Designing an antibody Fv against a mycobacterial antibiotic biosynthesis monooxygenase

The site on this target posed a problem of mixed chemistry. Its helices and loops combined glutamates, which are costly to bury without polar partners, with alanines and phenylalanines, which offer mainly nonpolar surface. The target was an antibiotic biosynthesis monooxygenase from Mycobacterium, possibly a single domain of it, and the binder was an antibody Fv. All structures were computed, so every effect on binding should be read as a prediction.

Target sequence: MTVTVTLELRFKPEEVAAGRELMGRTLEVTRAFEGNVRTYTLVDADDEAHWLIYEIWESVEADDAYRAFRAGEGKVTQLPPLLAAPPVKTRYVDSDI

Starting Fv: VH: EVQLQQSGPELVQPGASVKISCKTSGYLILALIVHWVKQSHGKSLEWIGGIRGFNGATSYKQSFKDKATLTVDKSSSTAYMELNSLTSEDSAVYYCATRRLGYWGQGTLVTVSA VL: DILLTQSPAILSVSPGERVSFSCRASQSVYNNLHWFQQRINGSPRLLIEYRNHRASGIPSRFSGSGSGTDFTLTINSVESEDIADYYCQQGYSSFRTFGSGTKLEIK

The two are predicted to dock like this:
């Protein structure tokens, strides 16, 4: 069963340009990671510093493998300094409605 | 874009081993699983196994567990498949493929003959 | 292992005709079913991923449908360059499997 993951990012206003460049490189790897079905980059229409990364993974196991990668060798150490708040990750399953 | 370059054709004797290489795009190998696929002449595609670049975790089709060994060298961005105890049934083209089998190497012909 | 059964083994059609390829899985693979083309002497080429999404550069005459255990690849107007073998492949389990293939012939 596929799972959907959202990653909410709040950049410092002065760091939005740097955030865009970093996320472009970061998400290239995300989209190449085995088990990523699709990843969308969404920007709040009223706040360019507020982003939602919308990820579809083949399974919970695929998402878990990706998170393990990002916790270790794939860690993006350049991201936290650009953020005004910690990222918020939420994992969803499909509803029957 | 991911590019895969495989080592050249091999002509080997029965009982020998062969090691096929698959060089991938540099730093992206850590995010990838490199899959290996066998195709005997005139036959369908047969998945052999796969190896995850960042941690070396492997999966094998049951029939290949004692035949194939998959490894990865992160520093050279190269995946390897070693085939042991070769017989005529192992003569085939072998492919590496990655990014959910969306990118394929050119294939490596292995011919096992006396 | 998840068995993929492709039928028929050979499809023979005229240029411009609509053709459909069938793939049946031994258990549900949800939408994790992919289609490949292989021309003679060529490497496999991804056509359709995740049931119905065309890969980059694939002509719009190719489409995929189905779900669960029954899947279809369709070429709505066959061209001579479509002469090839066609394979389905499941990615639902960590052990990937391919179908036995369907050969497309153009008469």
């Amino acid at each position: 069963m596929t799972v959907t993951v959202t990653l909410e990012l709040r950049f410092k206003p002065e760091e939005v340009a740097a955030g865009r460049e970093l996320m472009g490189r970061t998400l290239e790897v995300t989209r190449a990671f085995e088990g990523n079905v699709r990843t969308y980059t969404l920007v709040d229409a009223d706040d360019e510093a507020h982003w939602l990364i919308y990820e579809i993974w083949e399974s919970v196991e695929a998402d878990d493998a990706y998170r393990a990668f990002r916790a270790g060798e794939g860690k993006v150490t350049q991201l936290p300094p650009l953020l005004a708040a910690p990222p918020v990750k939420t994992r969803y399953v499909d509803s029957d409605i | 874009e991911v590019q895969l370059q495989q080592s050249g054709p091999e002509l080997v004797q029965p009982g020998a081993s062969v090691k096929i290489s698959c060089k991938t795009s540099g730093y992206l190998i850590l995010a990838l699983i490199v899959h290996w696929v066998k195709q005997s002449h005139g036959k369908s595609l047969e998945w052999i196994g796969g190896i995850r670049g960042f941690n070396g975790a492997t999966s094998y089709k049951q029939s290949f567990k004692d035949k194939a060994t998959l490894t990865v060298d992160k520093s050279s961005s190269t995946a390897y498949m070693e085939l042991n105890s070769l017989t005529s049934e192992d003569s085939a083209v072998y492919y590496c493929a990655t990014r959910r089998l969306g990118y394929w190497g050119q294939g490596t012909l292995v011919t096992v003959s006396a | 292992d998840i068995l993929l059964t492709q039928s028929p083994a050979i499809l023979s059609v005229s240029p411009g005709e609509r053709v459909s390829f069938s793939c049946r899985a031994s258990q549900s693979v949800y939408n994790n079913l992919h289609w490949f083309q292989q021309r003679i002497n060529g490497s496999p080429r991804l056509l359709i991923e995740y049931r119905n999404h065309r890969a980059s550069g694939i002509p719009s005459r190719f489409s995929g449908s189905g779900s669960g255990t029954d899947f279809t690849l369709t070429i709505n107007s066959v061209e001579s360059e479509d002469i090839a073998d066609y394979y389905c492949q499941q990615g639902y389990s960590s052990f990937r499997t391919f179908g036995s293939g369907t050969k497309l012939e153009i008469k």

Binder residues carry the prefix H: (heavy chain) or L: (light chain), and unprefixed residues belong to the target. Numbering is sequential along each chain and follows no antibody scheme. In each round, a script made substitutions in the template, meaning the best design so far, and the variant was compared with that template.

Round 1. The predicted effect of H:p.Ala31Leu, H:p.Ile33Lys and H:p.Arg99Lys was, in a word, better. In CDR-H1, H:Ala31 had only grazed the target, whereas leucine packed against Phe69 and formed a main-chain hydrogen bond with Glu34. H:Lys33 kept the isoleucine's packing on Glu34 and added a salt bridge to Glu61. In CDR-H3, H:Lys99 replaced packing on Ala32 with hydrogen bonds to its backbone and to Glu34. Nearby, H:Arg52 engaged Glu34 and Glu61, although the light chain lost its hydrogen bonds to Glu58. No single substitution could be credited, and all three entered the template.

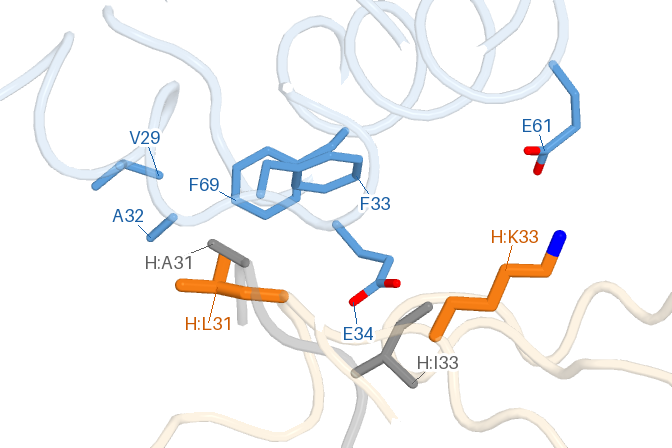
H:p.Ala31Leu and H:p.Ile33Lys near Phe33, Glu34, Glu61 and Phe69, with old side chains in gray, new ones in orange and target residues in blue. Here and below, any dashes link polar atoms that lie close in one sampled model; only those that persist from model to model count as bonds in the text.

Round 2. When H:p.Arg100Tyr was assessed, the variant was predicted to underperform the template. This CDR-H3 arginine had packed against Val37 and Glu58. Tyrosine preserved the hydrogen bonds to Glu34 and the Asn36 backbone and added one to Gly35, but it gave up Val37, and H:Lys99 lost its bond to Ala32. The rigid ring may have fitted this loop poorly.

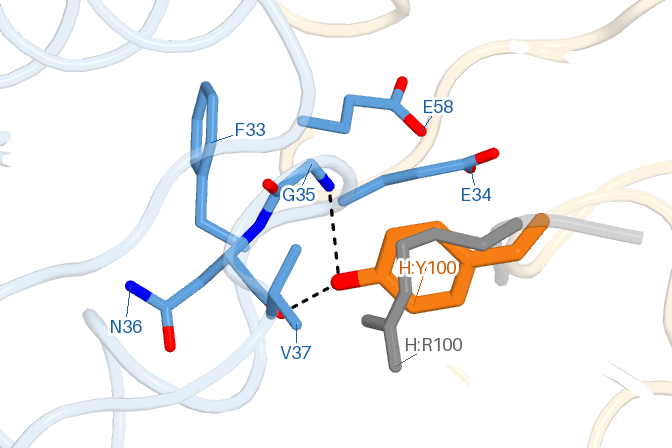
H:p.Arg100Tyr beside Glu34, Gly35, Asn36, Val37 and Glu58.

Round 3. The outcome of H:p.Arg52Ala was a large predicted destabilization of the complex. From CDR-H2, arginine had bonded to the Glu34 backbone, paired with Glu61 and rested on Ala65. The alanine variant could not be placed reliably on the target, plausibly because a methyl group could not span these residues.

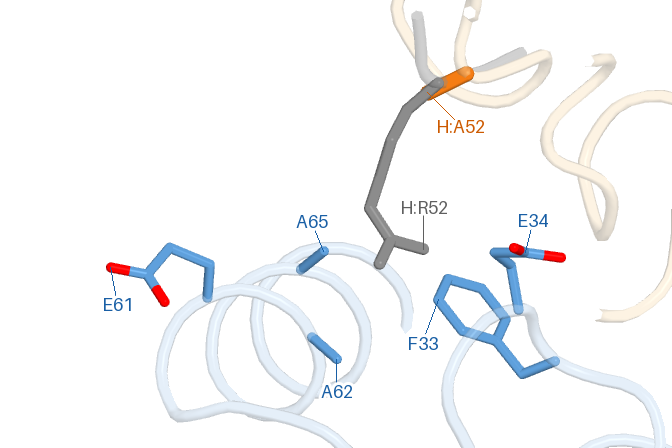
H:p.Arg52Ala with Glu34, Glu61 and Ala65.

Round 4. For H:p.Arg52Thr, the consequence was that predicted binding worsened greatly. Again, no dependable binding geometry emerged. Threonine offered a hydroxyl group, but probably held it too close to the backbone to replace arginine's link to Glu61.

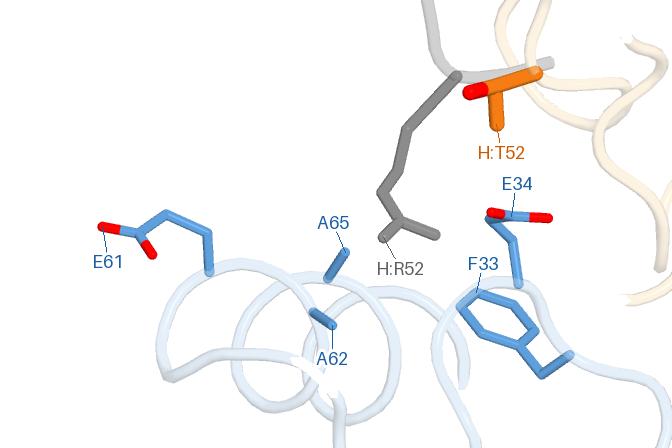
H:p.Arg52Thr with Glu34, Glu61 and Ala65.

Round 5. Summed up in a word, the prediction for H:p.Tyr27Trp, H:p.Arg100His and L:p.Tyr50Leu was worse. H:Trp27 still lay against Ala32 but lacked the tyrosine's hydrogen bond to its backbone. H:His100 bonded to Gly35 and Glu58 while giving up Asn36 and Val37. In CDR-L2, leucine only brushed Val37, where tyrosine had packed on both Thr2 and Val37. Any of these changes could have contributed.

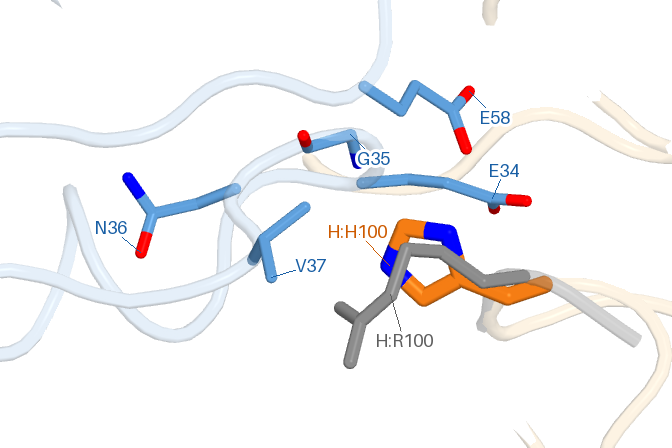
H:p.Arg100His beside Glu34, Gly35, Asn36, Val37 and Glu58.

Round 6. With H:p.Leu31Val and H:p.Arg100Val, the binder was expected to fall short of the template. H:Val31 retained the leucine's contacts and also met Phe33, but H:Val100 kept only its main-chain bond to Glu34. Elsewhere, L:Tyr50 regained a bond to Glu58, while the salt bridge from H:Lys33 to Glu61 and contacts from H:Tyr27 and H:Leu30 were lost. The two valines' effects could not be separated.

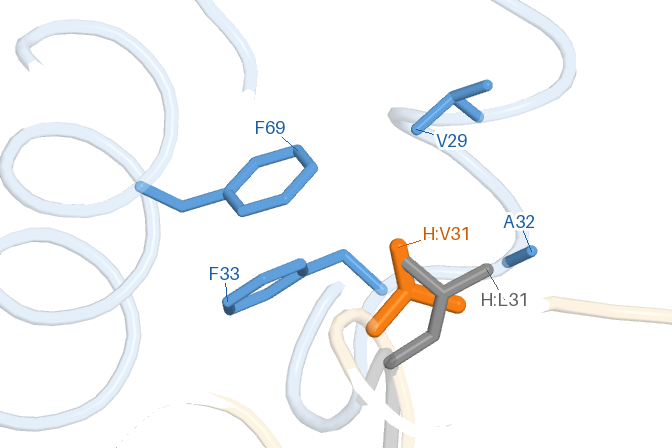
H:p.Leu31Val among Val29, Ala32, Phe33 and Phe69.

Round 7. The result of L:p.Asn32Glu was a more stable modelled complex. The CDR-L1 asparagine had scarcely reached Thr2. The longer glutamate packed against Met1 and Thr2 and hydrogen-bonded to the Thr2 backbone. Its negative charge may also have suited the free amino group at the start of the modelled chain. This variant became the template.

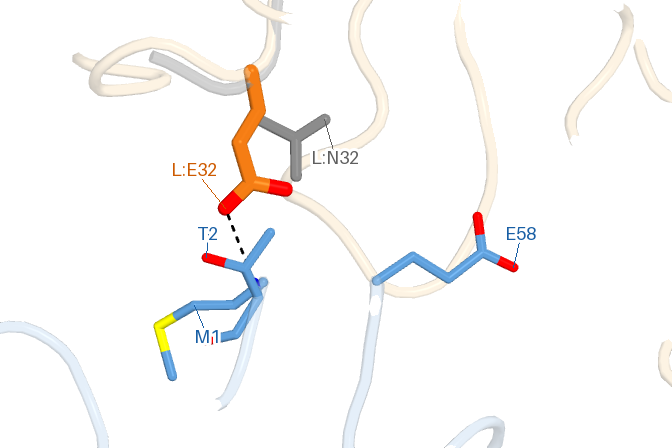
L:p.Asn32Glu near Met1, Thr2 and Glu58.

Round 8. Under H:p.Arg52Asn, computed binding deteriorated sharply, and the Fv had no trustworthy placement on the target. An amide can donate hydrogen bonds, but asparagine presumably lacked the length to cover Glu34, Glu61 and Ala65 as arginine had.

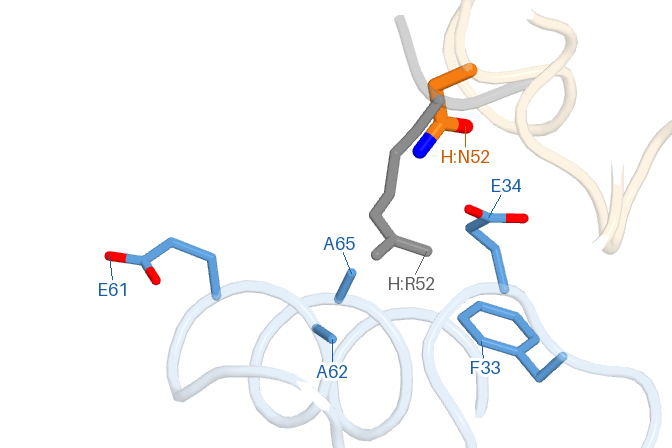
H:p.Arg52Asn with Glu34, Glu61 and Ala65.

Round 9. One word described the predicted effect of H:p.Arg52Trp: neutral. Tryptophan exchanged the Glu61 salt bridge for a hydrogen bond and spread over Phe33, Glu34, Glu61, Ala62 and Ala65. Positive charge was thus dispensable here, apparently because a broad ring with a hydrogen-bond donor could compensate. The template kept arginine.

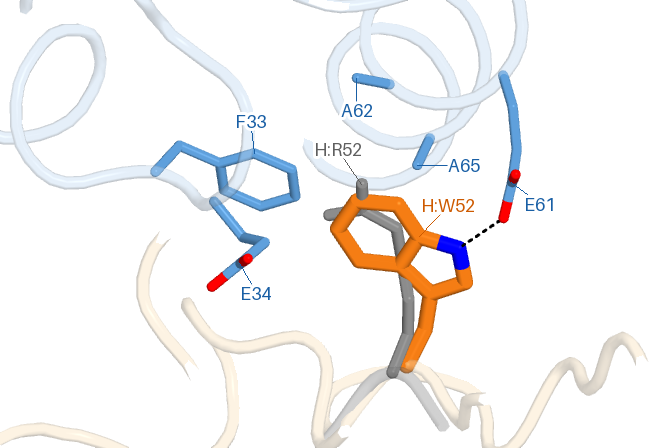
H:p.Arg52Trp against Phe33, Glu34, Glu61, Ala62 and Ala65.

Round 10. Assessment of H:p.Phe54Trp placed the variant below the template in predicted binding. This CDR-H2 phenylalanine had nestled among Phe33, Ala65, Ala68 and Phe69. Tryptophan kept the other contacts but left Ala65, suggesting that the smaller ring matched the nonpolar patch more closely.

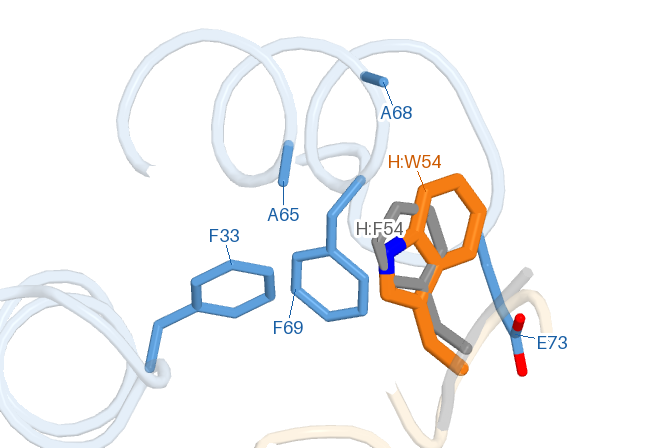
H:p.Phe54Trp among Phe33, Ala65, Ala68 and Phe69.

Round 11. The outcome of H:p.Arg100Asp was a less stable predicted complex. The main-chain bond to Glu34 survived, but arginine's contacts with Gly35, Asn36 and Val37 did not. Aspartate also placed a negative charge close to Glu58, and repulsion was a likely cost.

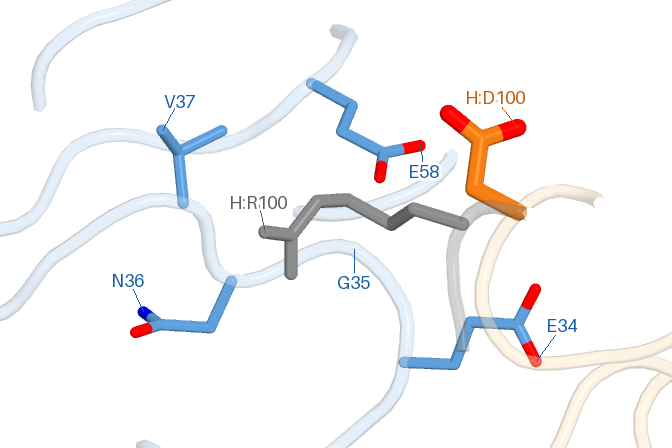
H:p.Arg100Asp beside Glu34, Gly35, Asn36, Val37 and Glu58.

Round 12. After H:p.Tyr27Ser, H:p.Leu30Ile and H:p.Lys99His, predicted binding held roughly steady. H:Ser27 and H:His99 abandoned Ala32, H:Ile30 only skimmed Phe69 where leucine had packed, and H:His35 lost its bond to Glu34. H:His99 kept the main-chain bond to Glu34, and H:Leu31 gained contact with Phe33. The contacts did not explain why so many losses cost so little. The template was unchanged.

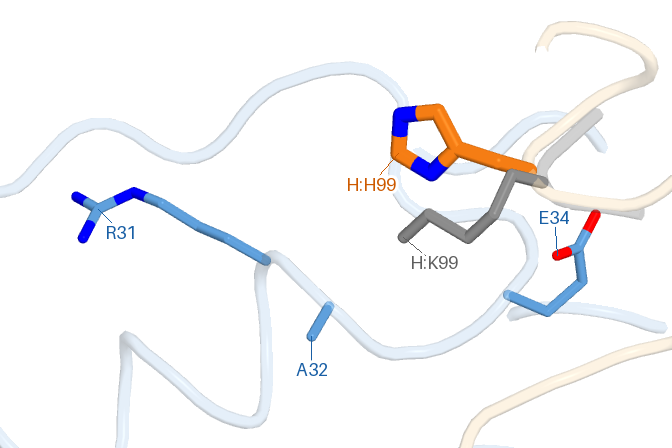
H:p.Lys99His near Arg31, Ala32 and Glu34.

Round 13. In a word, L:p.Glu32Asp was predicted to be neutral. The shorter aspartate lost the bond to Thr2 and made only glancing contact with Met1, Thr2 and Glu58. This suggested that the charge common to both acids mattered more than glutamate's particular contacts. Glutamate was retained.

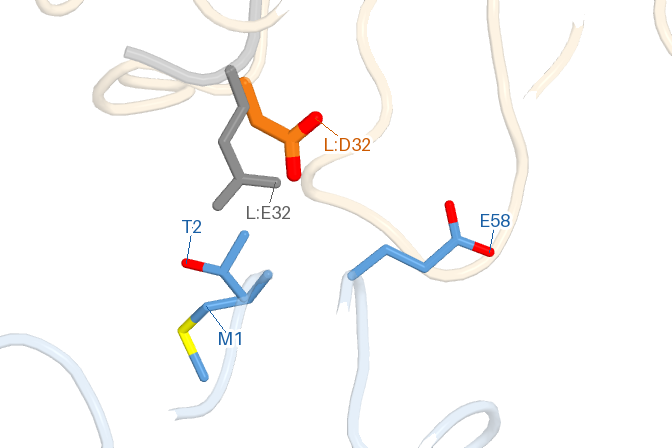
L:p.Glu32Asp near Met1, Thr2 and Glu58.

Round 14. Assessed together, H:p.Arg52Trp and L:p.Tyr30Arg gave a binder predicted to outperform the template. Tryptophan repeated its broad packing and its hydrogen bond to Glu61. In CDR-L1, tyrosine had made no lasting contact, whereas arginine came to the edge of Met1 and Asp94. Because tryptophan alone had been neutral in the same template, the gain pointed to L:Arg30, alone or in combination, perhaps through attraction to Asp94. Both substitutions were carried forward.

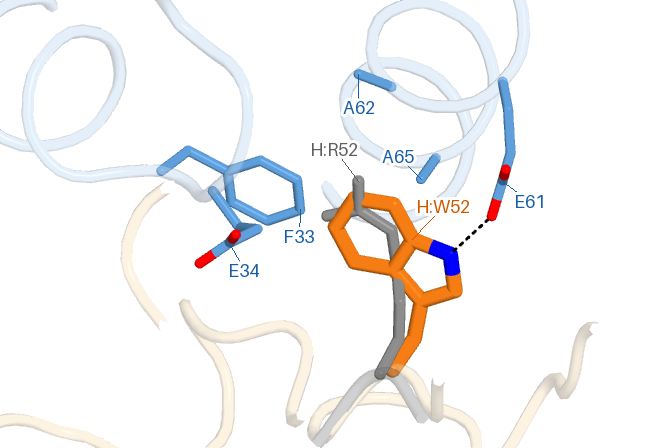
H:p.Arg52Trp with Phe33, Glu34, Glu61, Ala62 and Ala65.

Round 15. The joint outcome of H:p.Leu32Ile and L:p.Arg30Ile was destabilization of the modelled complex. Either side chain at H:32 merely brushed Glu34, while L:Ile30 lost the arginine's light contact with Met1 and Asp94. Removal of the positive charge was a plausible cause, although an effect of H:Ile32 on loop shape could not be excluded.

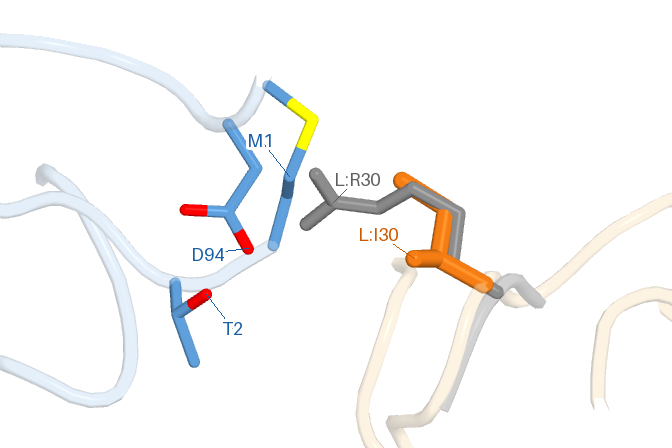
L:p.Arg30Ile near Met1, Thr2 and Asp94.

Round 16. The consequence of H:p.Arg100Ser was that predicted binding improved. Serine shed the arginine's contacts with Gly35, Asn36 and Val37, kept the main-chain bond to Glu34 and hydrogen-bonded to Glu58. Histidine had also bonded to Glu58, in a triple variant that fared worse, so that bond did not guarantee a gain. Small size and uncharged polarity together may have suited the position, although the other replacements had been tested in earlier templates. Serine entered the template.

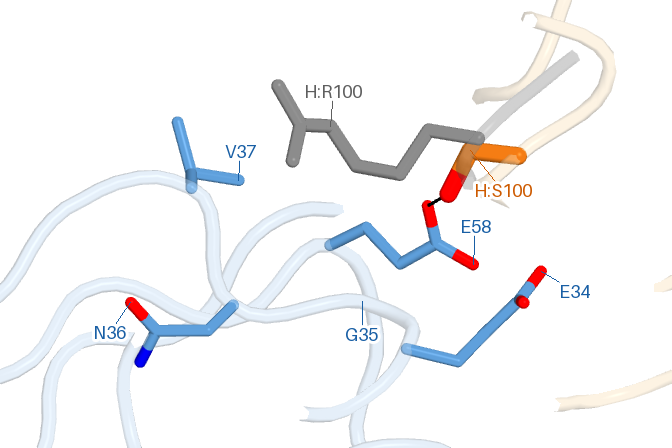
H:p.Arg100Ser beside Glu34, Gly35, Asn36, Val37 and Glu58.

Round 17. The word for H:p.Trp52Ser was worse, and by a wide predicted margin. Serine made no persistent contact where tryptophan had covered Phe33, Glu34, Ala62 and Ala65 and bonded to Glu61. H:Lys33 also lost its salt bridge, and H:Phe54 came away from Phe33 and Ala65. A large residue at H:52 therefore appeared to support its neighbors as well.

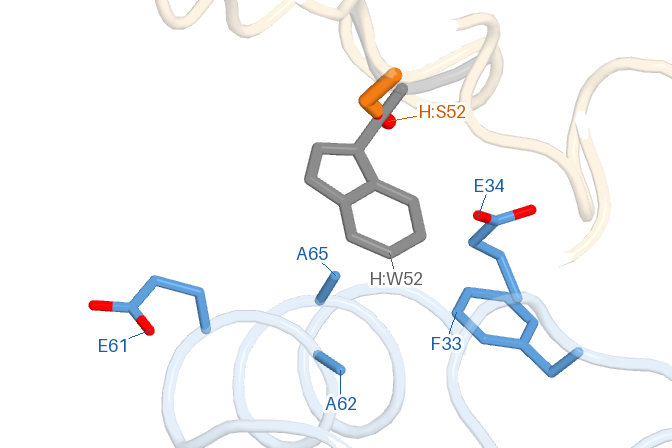
H:p.Trp52Ser with Phe33, Glu34, Glu61, Ala62 and Ala65.

Round 18. On assessment of L:p.Arg30Lys, the variant was expected to perform much like the template. Arginine had formed a salt bridge with Asp94 in this template, whereas lysine only just reached that residue, and L:Glu32 gained a bond to the Met1 backbone. Positive charge in the vicinity may have been sufficient. Arginine was retained.

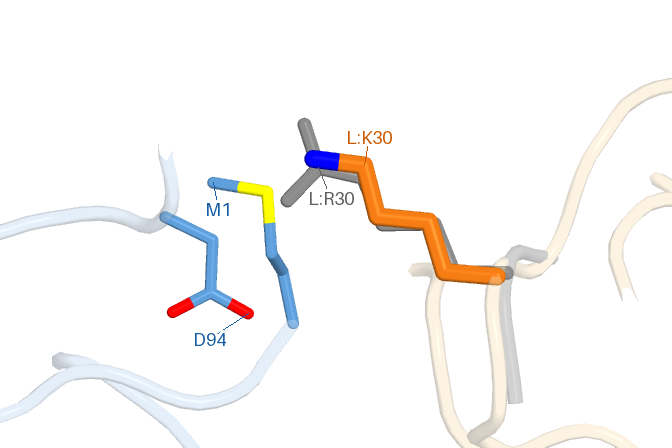
L:p.Arg30Lys near Met1 and Asp94.

The best design was that of round 16, which was predicted to bind far better than the starting Fv and had a confidently modelled interface. It carried H:p.Ala31Leu, H:p.Ile33Lys, H:p.Arg52Trp, H:p.Arg99Lys, H:p.Arg100Ser, L:p.Tyr30Arg and L:p.Asn32Glu.

Final Fv: VH: EVQLQQSGPELVQPGASVKISCKTSGYLILLLKVHWVKQSHGKSLEWIGGIWGFNGATSYKQSFKDKATLTVDKSSSTAYMELNSLTSEDSAVYYCATKSLGYWGQGTLVTVSA VL: DILLTQSPAILSVSPGERVSFSCRASQSVRNELHWFQQRINGSPRLLIEYRNHRASGIPSRFSGSGSGTDFTLTINSVESEDIADYYCQQGYSSFRTFGSGTKLEIK

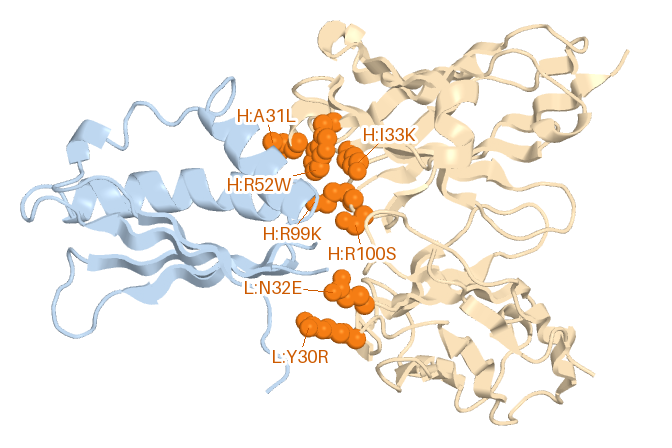
The final complex, with the target in pale blue, the binder in pale orange and side chains that differ from the start as orange spheres.

The predictions favored a binder built around Glu34 and the adjoining nonpolar patch. Glu34 was held by the main chain of H:Leu31, H:Lys33, H:Lys99 and H:Ser100, and by H:His35. The clearest requirement was a long or broad hydrogen-bond donor at H:52, either arginine or tryptophan, able to reach Glu61 and Ala65. Beside it, phenylalanine was preferred at H:54, sharing the surface of Phe33 and Phe69 with H:Leu31, while H:Lys33 paired with Glu61.

Toward the edges, the predictions favored a small, uncharged hydroxyl at H:100 near Glu58, an acid at L:32 near Met1 and Thr2, and a basic residue at L:30 near Asp94. The Ala32 contacts of H:27 and H:99 appeared more negotiable. The choices to avoid, on the same predictions, were short side chains at H:52 above all, followed by tryptophan at H:54 and tyrosine or aspartate at H:100.